Our target is a DUF3572 domain-containing protein, with this sequence: MQNRSIPRFKQRLSSQDAEILAIAALTFLAAEPERLERFVALSGLTPENLRAAAATPGFLAAVLDHLCSDELLLLAFAANGEHDPAMIEEARTILSPPPTEA

Our starting binder is a nanobody, numbered straight along its chain: QVQLQESGGGLVQAGGSLRVSCAASGRTLSNYVFAWFRQAPGKEREFLAAMILDIFTLYGDSVRGRFTISRDYAKNSVDLQLDGLRPEDTAVYYCAAPKPGRNPTKVEHYDYWGQGTQVTVSS

Predicted complex (target, then binder):
Amino acid sequence: MQNRSIPRFKQRLSSQDAEILAIAALTFLAAEPERLERFVALSGLTPENLRAAAATPGFLAAVLDHLCSDELLLLAFAANGEHDPAMIEEARTILSPPPTEA
Amino acid sequence: QVQLQESGGGLVQAGGSLRVSCAASGRTLSNYVFAWFRQAPGKEREFLAAMILDIFTLYGDSVRGRFTISRDYAKNSVDLQLDGLRPEDTAVYYCAAPKPGRNPTKVEHYDYWGQGTQVTVSS
């Protein structure tokens, strides 16, 4: 069970801000074909179904999961857009559904 | 790089509608973000709407529900439908494109701008 007693003053990223950050991350990947192709392949997608997948719940969280699982990619994204890596991790958490039972 | 040109501005009565268009030309468009901003006299440029990857749309709070961004694939343009216009919507309307990977709602993240099209709303 995770302790949720986080001070209110630490909650600075809204759900909308998290979505915007994930969208920025997607454009970062899309700007270089190899990066986008790797995300697509690792997510079990194809170029043909990517647009439909993007409309589904959870897609933006998956984009951030991809970045957060690859430290060099995460840092490249953060440097390119002047994003704080800690805010990228927070955005991933905000967009991810809470863990449910196994 | 990208060359952007707005069109469709003009004079309209309050409550009326206009459609402004942003045509892109020049080098191959690898940028998947297009946005509309406006600048009223004496004010800073204000974010209005963005189309991202032809999938996601974002709107500024002042225009949500009144303005609609859409893509015209035949013309390779991104259009903004302006409905319910008010005198305070009088401004120069700009389309813009950012470097990838940046927050698309921030004016400082846009490097490519059109010349602008004037929209004037009379009372």
């Amino acid at each position: 069970m995770q302790n949720r007693s986080i001070p209110r003053f630490k909650q600075r990223l809204s759900s909308q801000d998290a979505e915007i950050l994930a969208i920025a991350a997607l454009t970062f990947l899309a700007a270089e074909p190899e990066r986008l192709e790797r995300f697509v392949a690792l997510s079990g997608l194809t170029p043909e179904n990517l647009r439909a997948a993007a409309a589904t719940p959870g897609f933006l969280a998956a984009v951030l999961d991809h970045l957060c699982s690859d430290e060099l990619l995460l840092l490249a994204f953060a440097a390119n857009g002047e994003h704080d890596p800690a805010m990228i991790e927070e955005a991933r958490t905000i967009l991810s559904p809470p863990p449910t039972e196994a | 790089q990208v060359q952007l040109q707005e069109s469709g501005g003009g004079l309209v009565q309050a409550g009326g509608s206009l459609r402004v268009s942003c045509a892109a030309s020049g080098r191959t468009l690898s940028n998947y973000v297009f946005a509309w901003f406006r600048q009223a006299p004496g004010k800073e440029r204000e974010f209005l709407a963005a189309m991202i990857l032809d999938i996601f749309t974002l709107y500024g709070d002042s225009v949500r529900g009144r303005f609609t961004i859409s893509r015209d694939y035949a013309k390779n343009s991104v259009d903004l439908q302006l409905d319910g216009l008010r005198p305070e919507d009088t401004a120069v309307y700009y389309c813009a494109a950012p470097k990838p990977g940046r927050n698309p709602t921030k004016v400082e993240h846009y490097d490519y701008w059109g010349q602008g099209t004037q929209v004037t709303v009379s009372s």

Nothing here has been measured: structures and outcomes alike are computed predictions.

We begin with lysine in place of the nanobody's Gly101 and glutamine in place of Arg102, both in CDR3. The glycine's backbone hydrogen-bonds to the target's Thr27 and His83, and the arginine bonds to the backbone of Asn80. With these swaps, the complex is predicted to be far less stable, so the starting design remains our baseline. No reliable binding arrangement emerges. Perhaps a backbone lying so close to the target leaves no room for lysine.

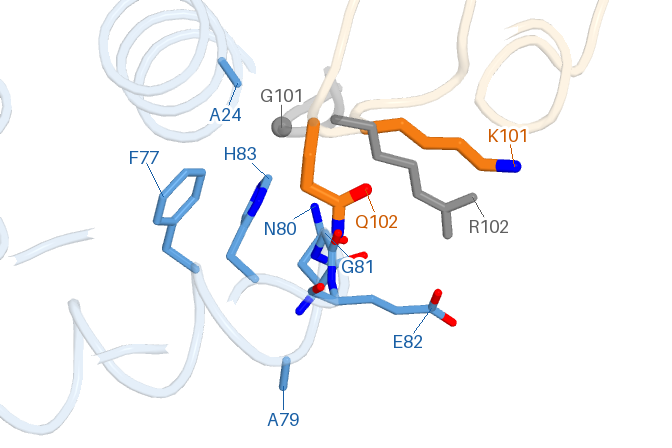
Lys101 and Gln102 overlaid on the earlier pose near target Asn80 and His83, with old side chains gray, new ones orange and target residues blue. The close-ups each come from a single predicted structure, whose polar contacts are dashed; the description keeps to bonds found in a majority of the models.

Next comes serine in place of Ile55 in CDR2, with glutamate in place of Pro104 in CDR3. The isoleucine rests against the target's Arg51 and Ala54, the proline against Ile20. In the prediction, this variant looks like a much worse binder than the baseline. It cannot be placed with confidence, plausibly because both swaps make a nonpolar contact polar.

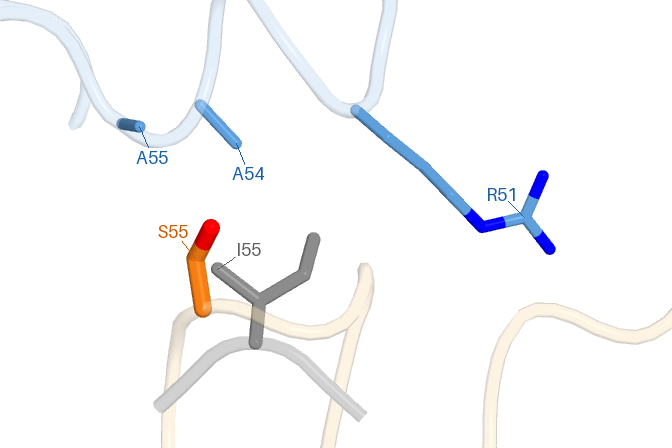
Serine in place of Ile55, near target Arg51 and Ala54.

Now take glycine in place of Pro104 and asparagine in place of Thr105. The proline leans on the target's Ile20, which the threonine only grazes. Against the baseline, the predicted outcome is a large loss. Again we have no trustworthy contacts to read, though trading rigid proline for flexible glycine may loosen the loop and uncover Ile20.

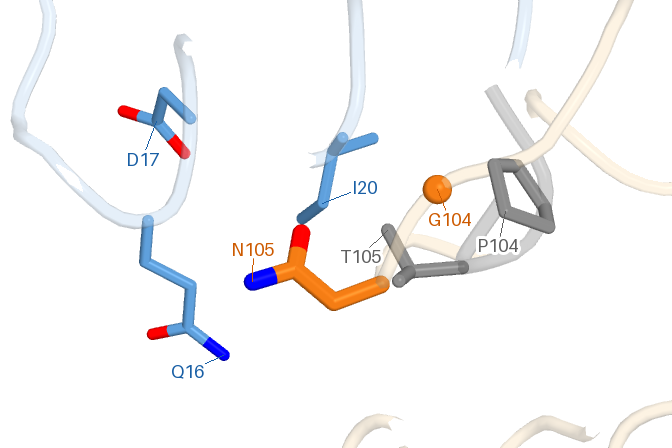
The new Gly104 and Asn105, near target Gln16, Asp17 and Ile20.

This round puts histidine in place of Leu58 in CDR2, tyrosine in place of Arg102 and isoleucine in place of Asn103. Leu58 and Asn103 both touch the target's Ile20, while Arg102 bonds to Asn80. The predicted affinity falls. Yet histidine adds a hydrogen bond to the target's Gln16, tyrosine keeps the Asn80 bond, and isoleucine extends to Leu21 and His83. These contacts don't explain the loss.

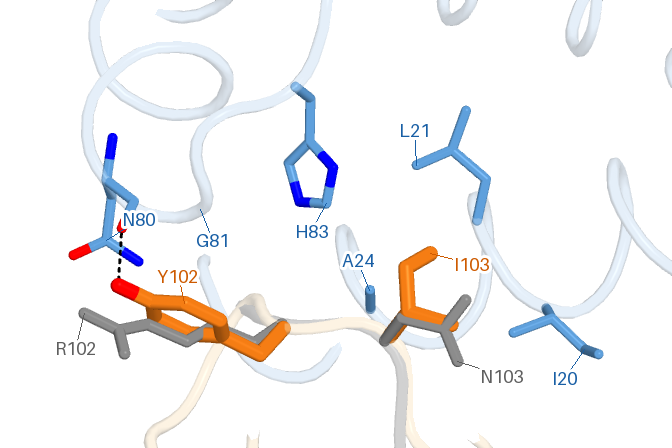
The new Tyr102 and Ile103, among target Ile20, Leu21, Asn80 and His83.

In CDR2, we try tyrosine in place of Leu53 and tryptophan in place of Asp54. Both old residues bond through their backbones to the target's Arg51, and the leucine also meets Leu26. Given this pair, the complex is expected to be less stable. Tryptophan keeps its backbone bond, but tyrosine loses its own and moves from the target's Leu26 to Leu50, suggesting that the bulkier pair fits awkwardly.

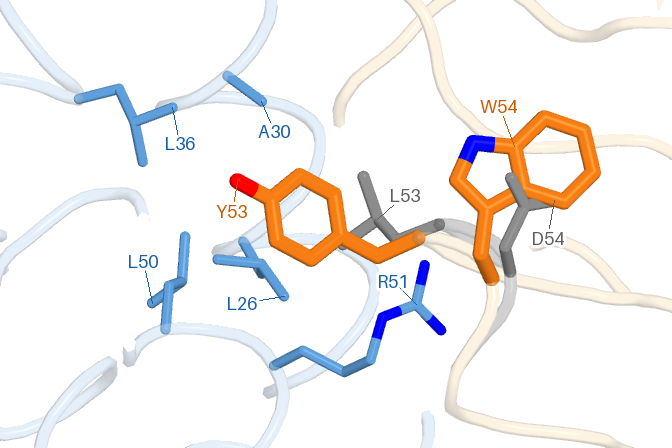
The new Tyr53 and Trp54, near target Leu26, Leu50 and Arg51.

What about tyrosine in place of Phe56 and glycine in place of Pro100? The CDR2 phenylalanine sits among the target's Ile23, Ala54, Phe59 and Leu60; the CDR3 proline touches Ala31 and bonds through its backbone to Asn80. As modelled, this looks like a worse binder than the baseline. Tyrosine bonds to the target's Ala54 backbone but leaves Phe59, and glycine hardly reaches Ala31. The binder's Gly101 trades its Thr27 and His83 bonds for one to Asn80, so proline may help position its neighbour.

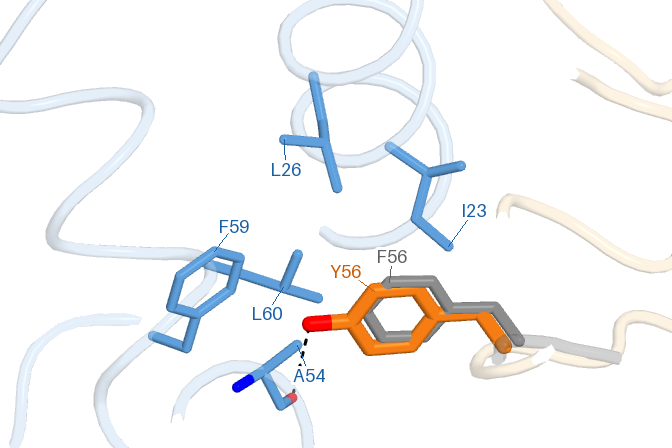
Tyrosine in place of Phe56, among target Ile23, Ala54, Phe59 and Leu60.

Now consider arginine in place of Leu58 and tyrosine in place of Pro104, where both old residues lie against the target's Ile20. The predicted outcome is a gain, and both swaps enter the baseline. Arginine forms a salt bridge with the target's Glu19 and lies along Ile23, tyrosine covers Ile20 and Ile23, and the binder's Thr105 settles onto Ile20. Charge pairing and broader nonpolar cover could both contribute.

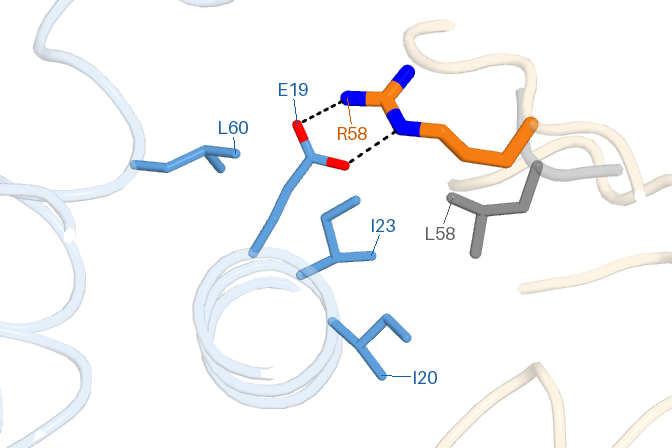
Arginine in place of Leu58, near target Glu19, Ile20 and Ile23.

From there, we put phenylalanine in place of Leu53, leucine in place of Pro100 and alanine in place of Gly101. On the target, Leu53 touches Leu26, Pro100 meets Thr27, Ala31 and Asn80, and Gly101 bonds to Thr27 and His83. The computed affinity falls sharply. Phenylalanine spreads across Leu26, Thr27 and Ala30, but both CDR3 positions lose their backbone hydrogen bonds, which probably outweighs any added packing.

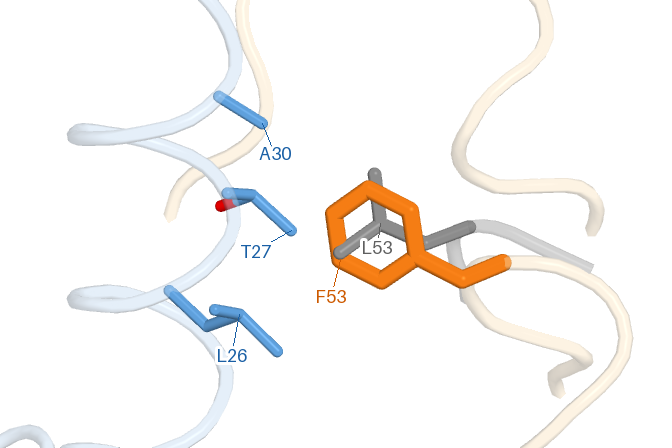
Phenylalanine in place of Leu53, near target Leu26, Thr27 and Ala30.

The next round has leucine in place of Val33 in CDR1 and lysine in place of Pro100. The valine just brushes the target's Thr27, while the proline touches Thr27 and Ala31 and bonds to Asn80. If the binder takes these swaps, the modelled complex is less stable. Leucine sits against Thr27, but the Asn80 bond disappears, as do the bonds from the binder's Gly101. Once more, proline appears to shape this loop.

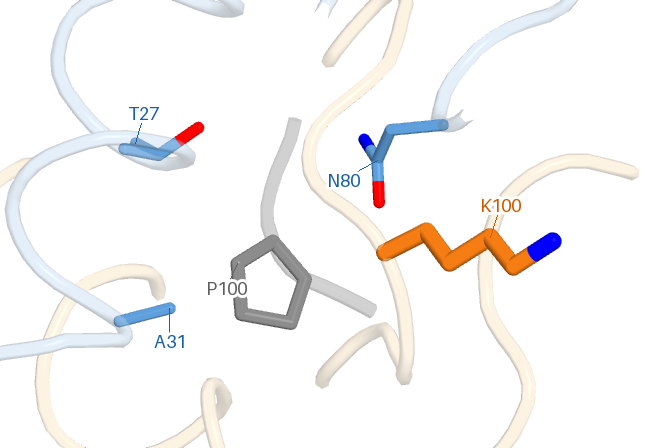
Lysine in place of Pro100, near target Thr27, Ala31 and Asn80.

Back in CDR2, we have arginine in place of Leu53, which touches the target's Leu26, and threonine in place of Asp54, whose backbone bonds to Arg51. This variant is predicted to bind far worse than the baseline. Its position on the target is uncertain. One possible reason is that it brings charge to a nonpolar patch while removing a negative charge near Arg51.

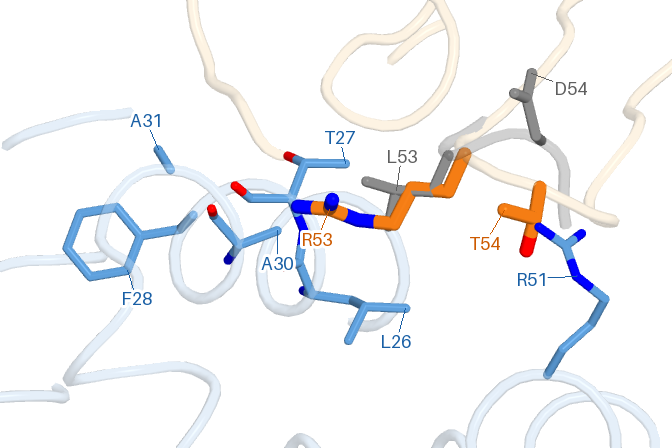
The new Arg53 and Thr54, overlaid on the earlier pose near target Leu26 and Arg51.

Suppose we put arginine in place of Asn31 in CDR1 and proline in place of Tyr104. The asparagine has no lasting partner, while the tyrosine covers the target's Ile20 and Ile23. Compared with the baseline, the computed result is a loss. Arginine gains a bond to the target's Ala30 backbone, but proline only skims Ile20, so losing the ring's cover is the likelier cause.

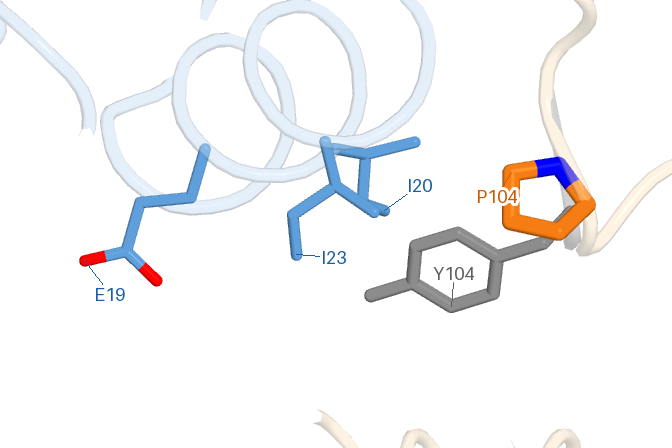
Proline in place of Tyr104, near target Ile20 and Ile23.

Here we combine phenylalanine in place of Tyr32 in CDR1, arginine in place of Ile55 and glycine in place of Arg102. On the target, Tyr32 touches Ala30 and Ala31, Ile55 touches Arg51, and Arg102 meets Asn80 and Gly81. The predicted affinity drops. The binder shifts: phenylalanine reaches the target's Leu26 and Leu50, arginine bonds to the Arg51 backbone, and glycine makes little contact. The binder's Phe56 also leaves Leu26 and Phe59, so the cost may be spread across the interface.

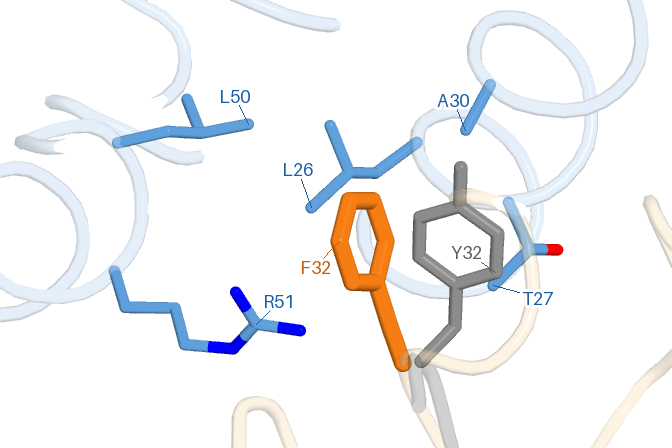
Phenylalanine in place of Tyr32, near target Leu26, Ala30 and Leu50, with the old binder overlaid on the new pose.

Next we put lysine in place of Asn31, leucine in place of Ile55 and lysine in place of Arg102. Asn31 still lacks a partner, Ile55 touches the target's Arg51, and Arg102 meets Asn80 and Gly81. With these swaps, the complex is predicted to be more stable, and all three join the baseline. Leucine touches the target's Arg51 and Ala54, Lys102 keeps Gly81, and Lys31 finds no steady contact. The binder's Asp54 gains a salt bridge to Arg51, which may help offset its Arg71 approaching that same positive charge and its Tyr32 losing contact.

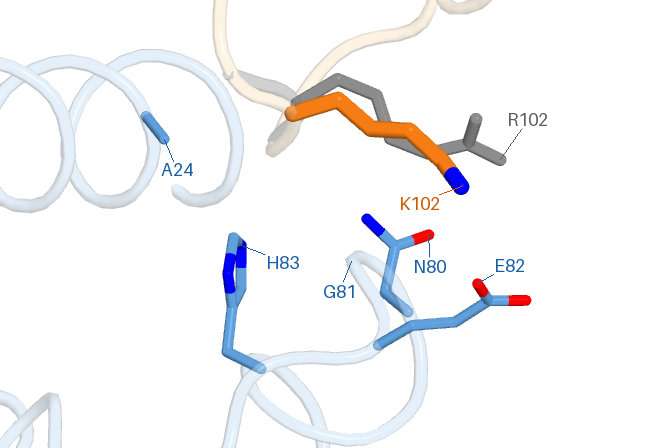
Lysine in place of Arg102, near target Asn80, Gly81 and Glu82.

Now try glycine in place of Asp54 and leucine in place of Asn103. The aspartate holds the target's Arg51 by a backbone bond and a salt bridge; the asparagine touches Ile20. In the prediction, this looks like neither a better nor a worse binder, so the baseline stays. Glycine keeps only the backbone bond, while leucine adds the target's Leu21 and His83. The effects may cancel, or both may be small.

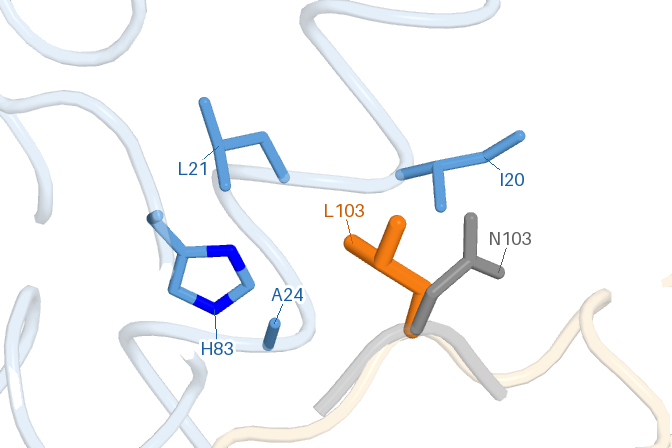
Leucine in place of Asn103, near target Ile20, Leu21 and His83.

This round brings glutamine in place of Asp54 and asparagine in place of Arg58, the salt-bridge partners of the target's Arg51 and Glu19 respectively. Relative to the baseline, the predicted outcome is a loss. Both bridges vanish, and asparagine scarcely reaches the target's Gln16 and Ile20. Since the previous round tolerates losing the aspartate, suspicion falls more on losing the arginine.

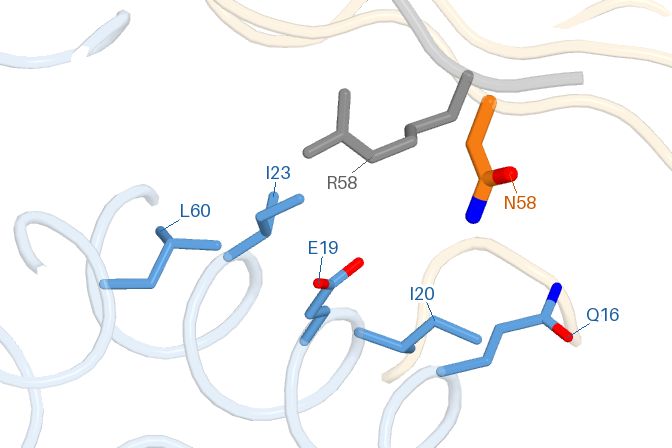
Asparagine in place of Arg58, near target Gln16, Glu19 and Ile20.

Consider glutamate in place of Leu55, which touches the target's Arg51 and Ala54, and leucine in place of Gly101, which bonds to Thr27 and His83. The modelled affinity falls steeply. Glutamate pairs with Arg51, but the binder's Asp54 loses both its links there. Leucine presses on the target's Ile23, Ala24 and Thr27 without the glycine's bonds, probably because its side chain holds the backbone away.

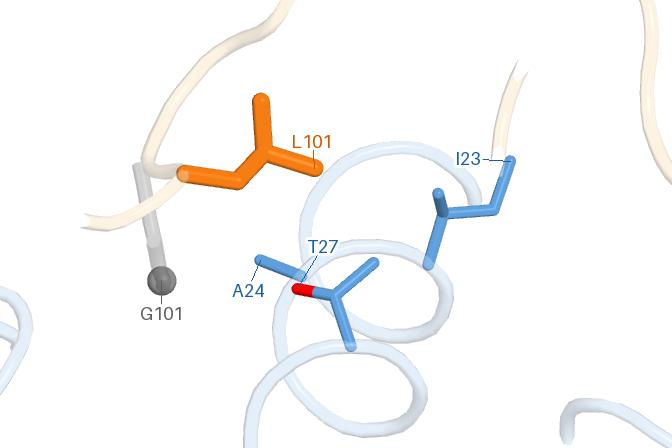
Leucine in place of Gly101, near target Ile23, Ala24 and Thr27, with the old binder overlaid on the new pose.

We turn to leucine in place of Val33 and methionine in place of Phe56. The valine touches the target's Thr27, and the phenylalanine sits among Leu26, Ala54, Phe59 and Leu60. Given both swaps, the complex is expected to be more stable, and this becomes the baseline. Leucine keeps Thr27, methionine nestles against Ile23, Phe59 and Leu60, and the binder's Leu55 now reaches the target's Leu26 and Leu50. A flexible nonpolar chain may let CDR2 settle better, though neither swap is tested alone.

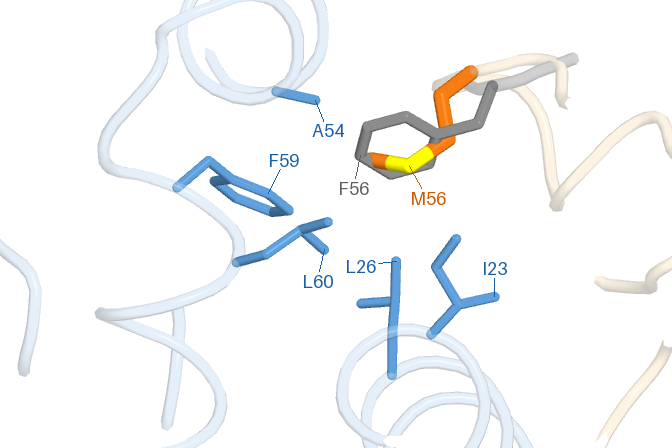
Methionine in place of Phe56, among target Ile23, Phe59 and Leu60.

Now take tryptophan in place of Leu53, alanine in place of Gly101 and valine in place of Tyr104. On the target, Leu53 touches Leu26 and Ala30, Gly101 bonds to Thr27 and His83, and Tyr104 covers Ile20 and Ile23. As computed, this looks like a far worse binder than the baseline. No dependable arrangement appears, so we can only suspect crowding at 53 and 101 and thinner cover at 104.

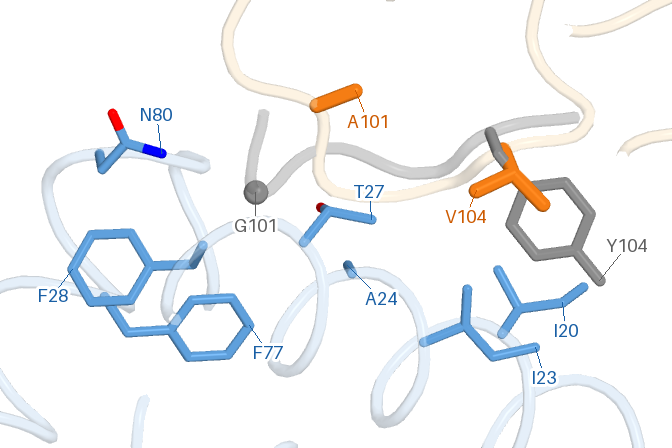
The new Ala101 and Val104, overlaid on the earlier pose near target Ile20, Ile23 and Thr27.

The best design overall carries Lys31, Leu33, Leu55, Met56, Arg58, Lys102 and Tyr104. Its interface is modelled with confidence, and it is predicted to bind far better than the start. Here is its sequence: QVQLQESGGGLVQAGGSLRVSCAASGRTLSKYLFAWFRQAPGKEREFLAAMILDLMTRYGDSVRGRFTISRDYAKNSVDLQLDGLRPEDTAVYYCAAPKPGKNYTKVEHYDYWGQGTQVTVSS

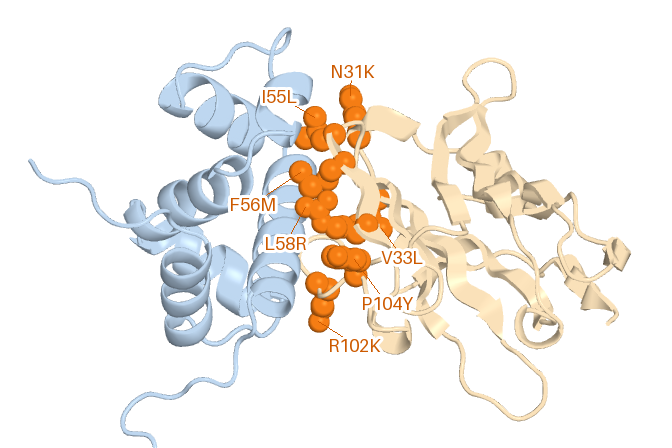
The final complex, with the target pale blue, the binder pale orange and the changed side chains as orange spheres.

So what does this target want? Because the swaps always come in groups, we are inferring from patterns. The predictions favor nonpolar cover for its helices: the binder's Leu33 on Thr27, Ile52 on Ile23, Leu53 and Leu55 around Leu26, Met56 against Phe59 and Leu60, and Tyr104 across Ile20 and Ile23. Around that core they favor complementary charges, with the binder's Arg58 facing Glu19, Lys102 facing Glu82 and, apparently less critically, Asp54 facing Arg51.

They also favor keeping the binder's Pro100 and Gly101, whose backbones bond to the target's Asn80, Thr27 and His83. Every variant replacing either fares worse, and far worse whenever the glycine goes. The other things to avoid, on these predictions, are aromatic rings or arginine at binder position 53, polar or charged side chains at 55, and extra contacts bought at the cost of those backbone hydrogen bonds.